A binder for this site on the bacterial DUF6916 domain-containing protein had to satisfy several kinds of chemistry at once. Aromatic side chains offered surface to cover, but they lay among hydroxyl groups, acidic residues and exposed strand backbone, all of which pay a price when they lose water without gaining a partner. Every structure and binding effect described here came from computation, and none was measured.

Target sequence: MNRLPPMSATSFPPPDFELDDALYARALTWSDAQALAQQTVSFFMAEGEHTIGIDMQVLGATQTSIDTPGMLQFSLVFRGPRQPQLSQRTYRVRHAQLGDYAIFITPIAQSAGHVDYEACFSHAV

Starting nanobody (VHH): QLQLVESGGGLVQAGGSMRLSCAASRNVRIFEMGWHRQAPGKQRELVAKIIGSNIYYADSVKGRFTISRDNTKNTVYLQMNSLKVEDTAVYYCAAEGFDEDELYWGQGTQVTVSS

Predicted complex (target, then binder):
């Protein structure tokens, strides 16, 4: 009983955990990051032949210590459950309003109840 | 079918700077592009990765190294500043497709940092 609910017959089902060219081309902007702060997103991964969505709380969006003229750098921190623990790699990530992104995360901290992950971004402004 | 050729390595004094280039034989816009390094007697480690606007740096190089790409030249760069002796390694460019079977490596370029 690990299957995501089926989509309605009037729409294409969302891709499972798969990444594609459109996701790799999509920029996550600083405006997007600010909109994601304090919200929930889902990270999708495969488990056998099933797709699992793991809800993560976006704890915040922070500009990094490097301020290069013409470049904007920032990070997002995601808080997820202790289990399953996600690996350092790229995941399909979904927000209910903004849609899907491909996001590479790194575990940065863990506690008895949570694991925190970081993603960093850089783009020209 | 994708070929990667690194260049720009060599000898540099500690505190110096160096830029590595990775020329791809075709467009790499849909790949996760990265730099790895392998020091003598150590395992190969991921140094930096770029996926669209998403970037990653290993803790040992944050603030000193910058990855970038120029899709019009099919080239990925690693700008290395404030170099340390422990940055001495063979640096490899890698391209990883979204399908798990697509992973390409260059032949590597030696970076030697002298004190």
């Amino acid at each position: 009983m690990n299957r995501l609910p089926p989509m309605s017959a009037t729409s294409f089902p969302p891709p499972d955990f798969e990444l594609d060219d459109a996701l790799y081309a999509r920029a996550l902007t600083w405006s997007d990051a600010q909109a994601l702060a304090q919200q929930t997103v889902s990270f999708f991964m495969a488990e056998g032949e099933h797709t699992i969505g793991i809800d993560m709380q976006v704890l915040g969006a922070t500009q990094t210590s490097i301020d290069t003229p013409g470049m904007l750098q920032f990070s997002l921190v995601f808080r997820g459950p202790r289990q399953p623990q996600l690996s350092q790699r790229t995941y399909r990530v979904r927000h209910a309003q903004l849609g899907d992104y491909a996001i590479f995360i790194t575990p940065i901290a863990q506690s008895a109840g949570h694991v925190d992950y970081e993603a960093c971004f850089s783009h020209a402004v | 079918q994708l070929q990667l050729v690194e260049s720009g390595g060599g000898l540099v004094q500690a505190g110096g700077s160096m830029r590595l280039s990775c020329a791809a034989s075709r467009n790499v816009r849909i790949f996760e592009m990265g730099w790895h390094r392998q020091a003598p007697g150590k395992q190969r480690e991921l140094v930096a990765k770029i996926i669209g606007s998403n970037i990653y740096y290993a803790d040992s190089v944050k603030g000193r190294f910058t990855i970038s790409r120029d899709n019009t030249k099919n080239t990925v760069y690693l700008q290395m500043n404030s170099l340390k002796v422990e940055d001495t390694a063979v640096y490899y460019c890698a391209a990883e497709g979204f399908d798990e079977d697509e992973l390409y490596w260059g032949q590597g370029t030696q970076v030697t940092v002298s004190s």

Residues are numbered sequentially along each chain, not by an antibody scheme. In the starting model, the binder's I30 and E32 in CDR1 and F98 in CDR3 faced the target's partly helical stretch from L19 to Y24. CDR2 lay mainly against the target strands that carry F104 and C120 to S122, and the binder's framework residue K62 formed a salt bridge with target E118. This design was the current lead at the outset, and each candidate was made from the current lead and compared with it.

Y56N, in CDR2, was predicted to diminish binding greatly. The tyrosine had rested against target Q88, F104 and T106, whereas with asparagine the complex could not be modelled reliably. Asparagine is polar but has neither the reach nor the broad face of a tyrosine, so lost packing was the likely cause.

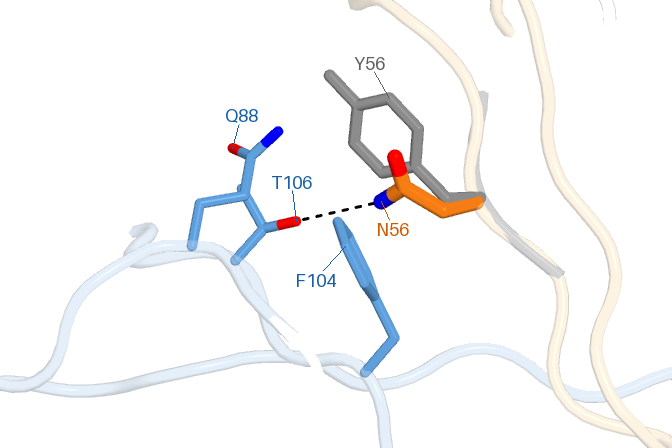
Y56N is shown with the old side chain in gray, the new one in orange, and target Q88, F104 and T106 in blue. Only one of the repeated predictions is pictured each time, with dashes for its possible hydrogen bonds; the text follows the consensus of the predictions, so the two can differ.

With E32V, in CDR1, predicted binding was far weaker. The glutamate had hydrogen-bonded to target Y24 and T90 while also lying against Y24, and the valine candidate had no dependable binding arrangement. A carboxylate is a good acceptor for hydroxyl groups like these. A short, branched hydrocarbon would probably have left them without a partner.

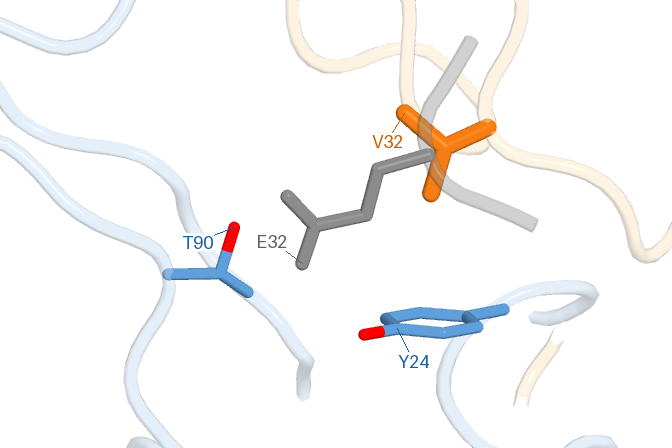
The change E32V is shown beside target Y24 and T90.

E32H was also computed to be strongly unfavorable. No trustworthy complex emerged, so the histidine's contacts could not be read. Histidine can form hydrogen bonds, but its ring is bulkier than a carboxylate and mostly uncharged, which suggested that polarity alone could not replace the glutamate's fit to target Y24 and T90.

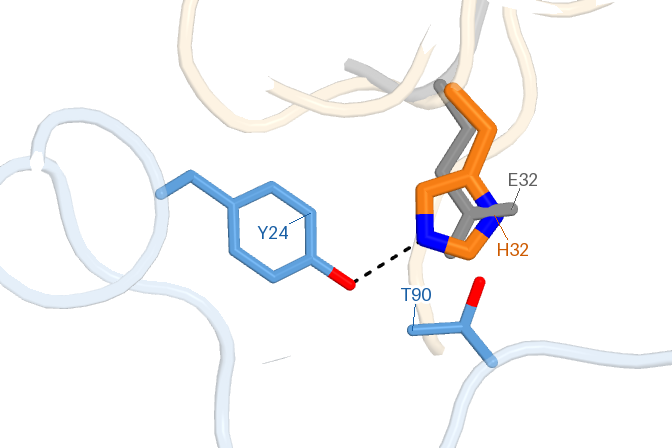
Target Y24 and T90 appear with the binder change E32H.

The CDR2 change I55L was predicted to diminish binding. Leucine kept the main-chain hydrogen bond with target C120 and the packing against target F121 and S122, but no longer packed against C120 itself. Nearby, binder N54 gained contact with target I103, while binder Y56 lost contact with target T106. Moving the side-chain branch outward by one carbon apparently made for a poorer fit along the strand.

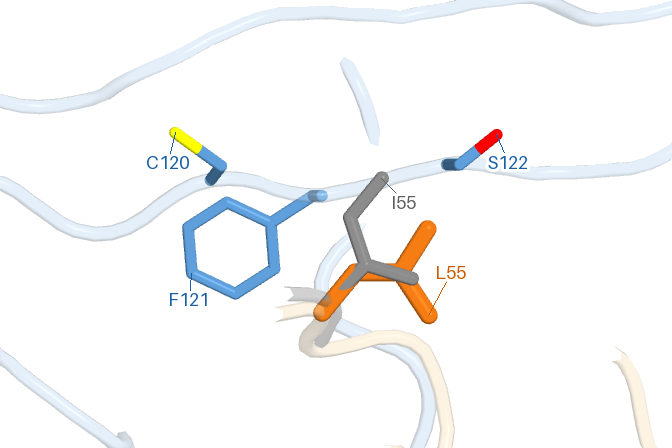
A close-up of I55L includes target C120, F121 and S122.

Predicted binding was weaker for K49L, also in CDR2. Like the lysine, the leucine touched target F104, and the only contact lost was between binder Y56 and target T106. A branched side chain may have nudged its neighbours in a way that the flexible lysine did not, although the contacts gave only a partial explanation.

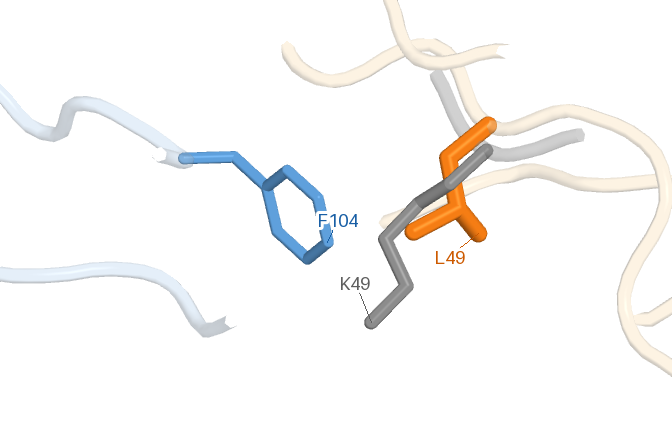
K49L is drawn next to target F104.

E32G was computed to be unfavorable, though less severely than valine or histidine at this CDR1 position. Glycine only grazed target Y24, and the hydrogen bonds to target Y24 and T90 were gone. Binder I51 picked up target T90 and let go of target F104. Losing the glutamate thus seemed costly in itself, and filling its place with an ill-matched side chain seemed to cost more than leaving it empty.

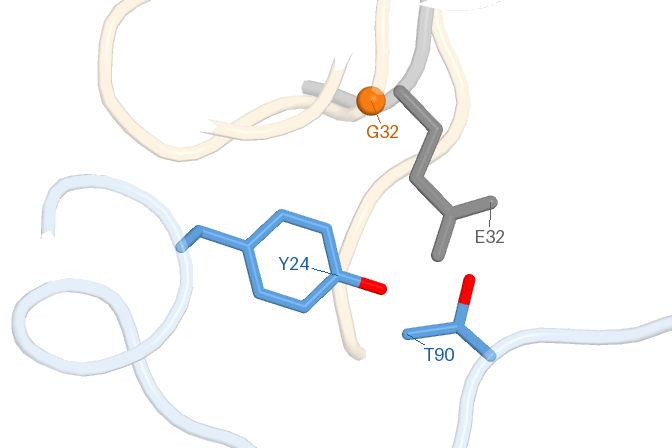
The site of E32G is shown with target Y24 and T90.

R29S, in CDR1, gave weaker predicted binding. Arginine and serine each made only marginal contact with target Y24, so direct contacts did not explain the result. The loss of a positive charge in a loop facing an acidic stretch of the target was one possible cause.

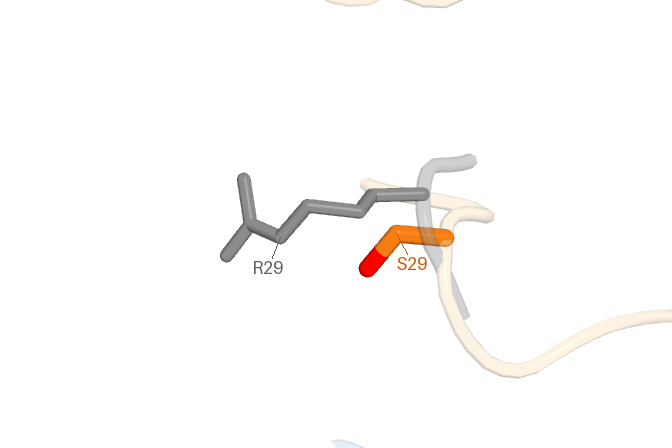
R29S is shown alone, with no target residue close enough to be drawn.

The CDR2 change N54V was predicted to diminish binding sharply. The asparagine had hydrogen-bonded to the backbone of target F104 and C120 while nestling against target F104 and F121. With valine, the binder could not be placed on the target with confidence. Despite its aromatic neighbours, this position appeared to need a side chain that could pair with backbone groups, as an amide can.

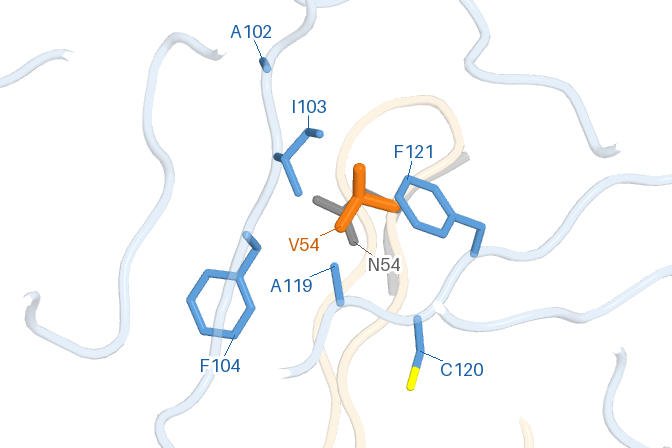
N54V appears among target A102, I103, F104, A119, C120 and F121.

For Y56G, predicted binding was far weaker. The change removed the CDR2 side chain that had covered target Q88, F104 and T106, and no reliable complex remained. Glycine may also have loosened the backbone, but the similar result with asparagine pointed to the missing ring as the common cause.

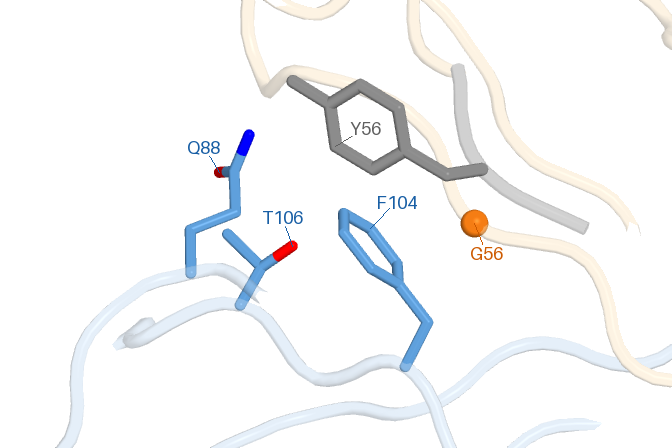
Y56G is shown against target Q88, F104 and T106.

E32K was computed to be highly unfavorable, and the model offered no credible binding mode. Lysine reversed the charge at this CDR1 position and could not accept hydrogen bonds from target Y24 and T90. Since valine and histidine had fared as badly, charge reversal did not have to be the whole explanation.

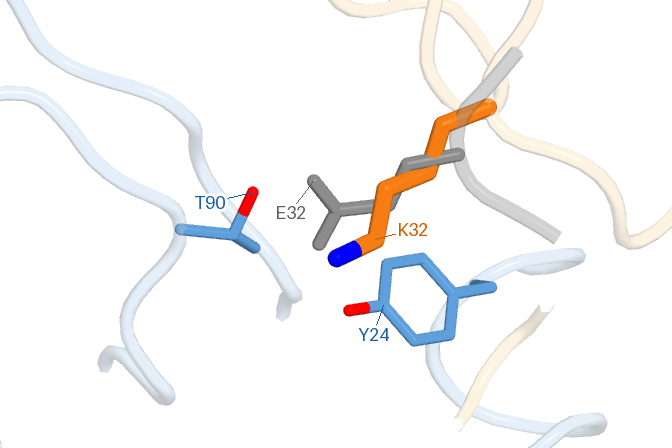
This view of E32K includes target Y24 and T90.

F98R, in CDR3, was predicted to boost binding. The phenylalanine had lain against target L19, D20 and Y24. Arginine gave up L19, kept D20 and Y24, and added a salt bridge with target D21, while binder Y56 gained a hydrogen bond to target Q88. Arginine probably suited this acidic patch because its long side chain could still pack while its tip supplied a complementary charge. The F98R candidate became the current lead.

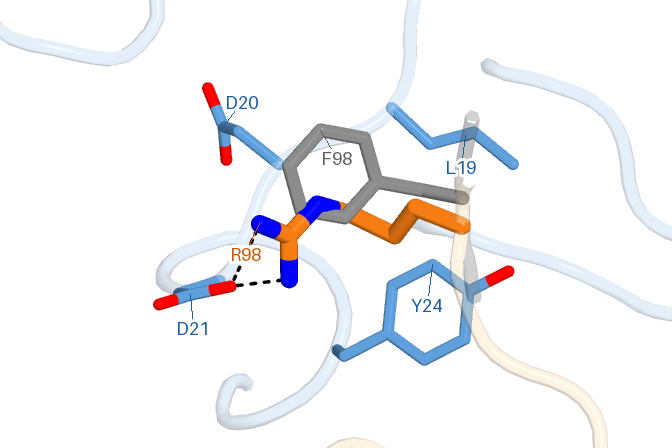
F98R is shown with target L19, D20, D21 and Y24.

Adding E32Y to the current lead made predicted binding far weaker. The CDR1 glutamate's hydrogen bonds to target Y24 and T90 had no clear replacement, because the binder's placement became uncertain. Tyrosine has a hydroxyl group, but it sits at the end of a large, rigid ring that probably could not fit where the glutamate had been.

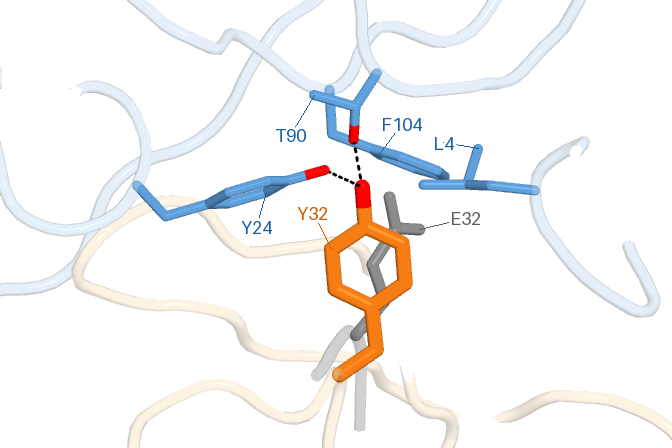
Target L4, Y24, T90 and F104 are drawn around E32Y.

I51L, in CDR2, was computed to be strongly unfavorable. Isoleucine had spanned target Y24 and F104, linking the helical and strand parts of the site. Leucine kept Y24 but touched target T90 in place of F104, and binder Y56 lost its hydrogen bond to target Q88. Because these side chains are isomers of similar hydrophobicity, the large penalty most likely came from shape.

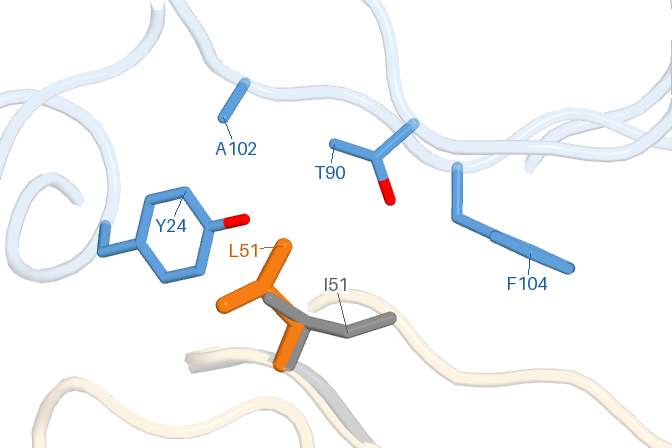
I51L is shown near target Y24, T90, A102 and F104.

E32L was predicted to diminish binding greatly, and it yielded no dependable model of the complex. Leucine is close to glutamate in size but has nothing to offer the hydroxyls of target Y24 and T90. This supported the inference that the CDR1 position needed a well-placed acceptor, and that filling the space was not enough.

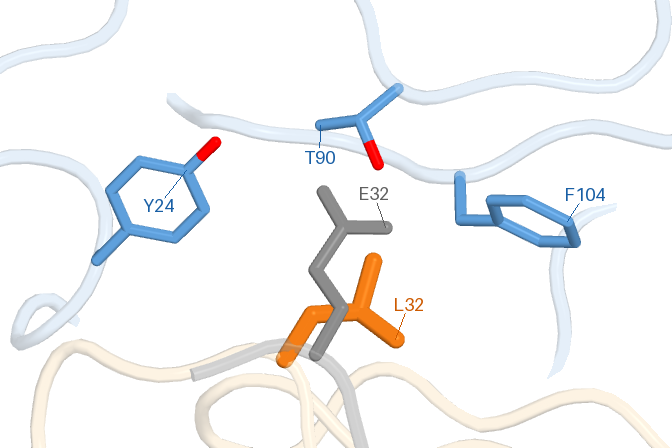
A close-up of E32L includes target Y24, T90 and F104.

With S53N, in CDR2, predicted binding was stronger. In the current lead, the serine had touched and hydrogen-bonded to target H123, and its main chain had paired with that of target S122. Asparagine kept this pairing and gave up H123, instead resting on target A27 and hydrogen-bonding to the backbone of target L28 and S122. The longer amide side chain appeared to bridge the target's loop and strand. S53N was carried forward, making F98R+S53N the current lead.

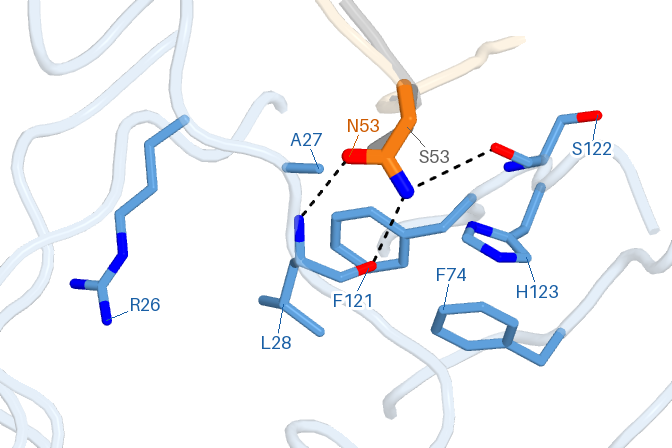
S53N appears with nearby target residues, including A27, L28, S122 and H123.

At the neighbouring position, N54L was computed to be highly unfavorable. The resulting complex was too uncertain to interpret. Leucine resembles asparagine in outline but lacks its amide, so the outcome suggested that the hydrogen bonds to the backbone of target F104 and C120 mattered more than hydrophobic contact with the surrounding rings.

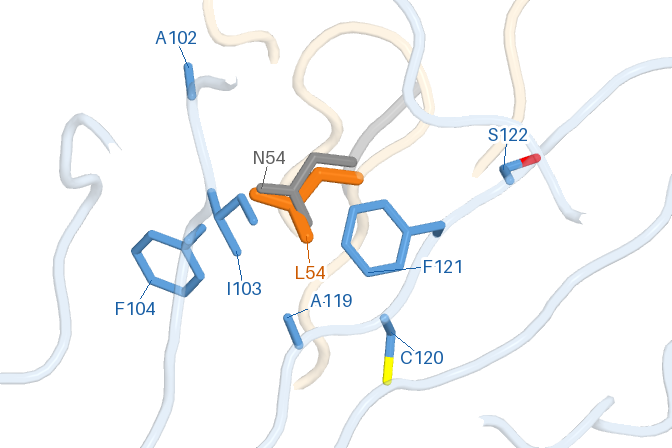
N54L is drawn with target A102 to F104 and A119 to S122.

N54M likewise gave far weaker predicted binding. Here the new contacts could be read: methionine lay against target A102 and I103 as well as F104 and F121, but the hydrogen bonds to the backbone of target F104 and C120 had disappeared. The wider packing did not compensate. As with valine and leucine, the likely fault was covering polar backbone groups without pairing them.

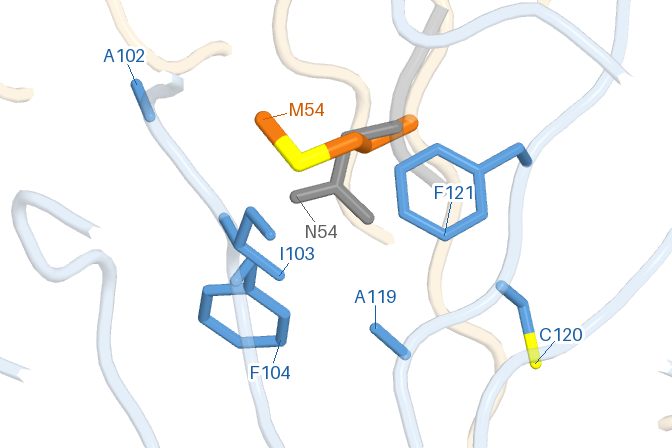
N54M is shown among target A102, I103, F104, A119, C120 and F121.

I55H left predicted binding about the same. In the current lead, this CDR2 isoleucine had contacted target Q73, C120, F121 and S122. Histidine retained only C120 and F121, along with the main-chain hydrogen bond to C120. Leucine had lost the packing against C120, so that contact may have been the important one, although leucine was tested in an earlier lead. The change was not kept.

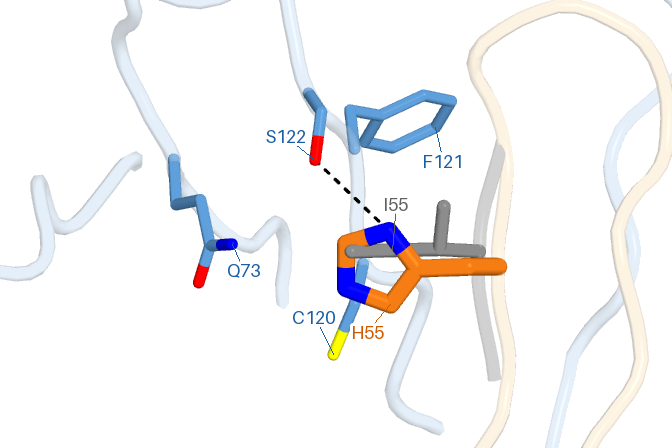
I55H is shown beside target Q73, C120, F121 and S122.

I30Y, in CDR1, was computed to be roughly neutral. Tyrosine touched target D21 as isoleucine had, while binder R98 lost its contact with target Y24. The position seemed to have room for a larger side chain, but the ring found no new partner, and the current lead stayed as it was.

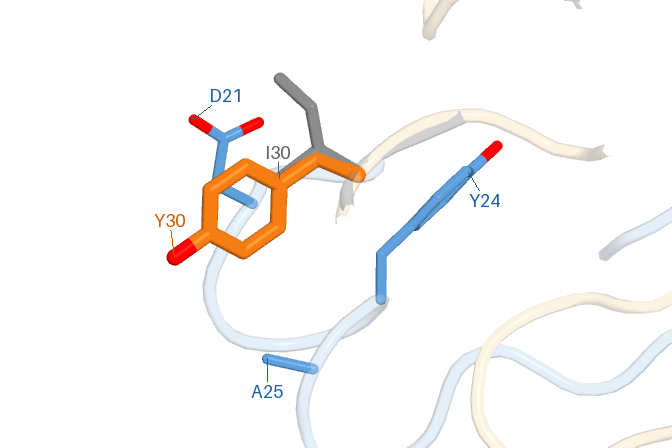
Target D21, Y24 and A25 appear alongside I30Y.

The best design overall was F98R+S53N. Its predicted binding was far stronger than that of the starting nanobody, and its interface was modelled with confidence.

Final sequence: QLQLVESGGGLVQAGGSMRLSCAASRNVRIFEMGWHRQAPGKQRELVAKIIGNNIYYADSVKGRFTISRDNTKNTVYLQMNSLKVEDTAVYYCAAEGRDEDELYWGQGTQVTVSS

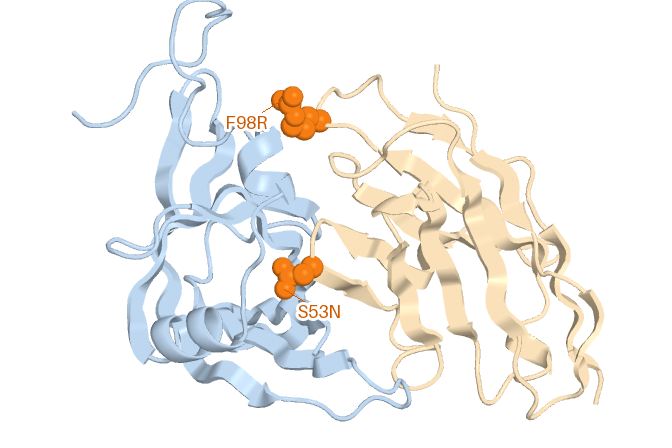
The whole final complex is shown with the target in pale blue, the binder in pale orange, and the side chains changed by F98R+S53N as orange spheres.

The predictions favored a binder that paired the target's polar groups precisely. They called for glutamate at binder position 32, facing target Y24 and T90, and asparagine at position 54, facing the backbone of target F104 and C120. Every replacement tried at either position was computed to be unfavorable. The gains followed the same pattern, with asparagine at binder position 53 reaching the backbone of target L28 and S122, and arginine at position 98 meeting target D21. The salt bridge from binder K62 to target E118 persisted, but its value was never tested.

Around these polar contacts, the predictions favored particular shapes on the binder: isoleucine at position 51 between target Y24 and F104, tyrosine at 56 across target Q88, F104 and T106, and lysine over leucine at 49. Arginine was also preferred to serine at binder position 29, for unclear reasons. There was some freedom at binder position 30, which accepted tyrosine, and at 55, which accepted histidine although leucine was disfavored. The changes to avoid, by these predictions, were putting hydrocarbon where a side chain paired with target hydroxyls or backbone, removing the ring of binder Y56, and treating leucine as interchangeable with isoleucine.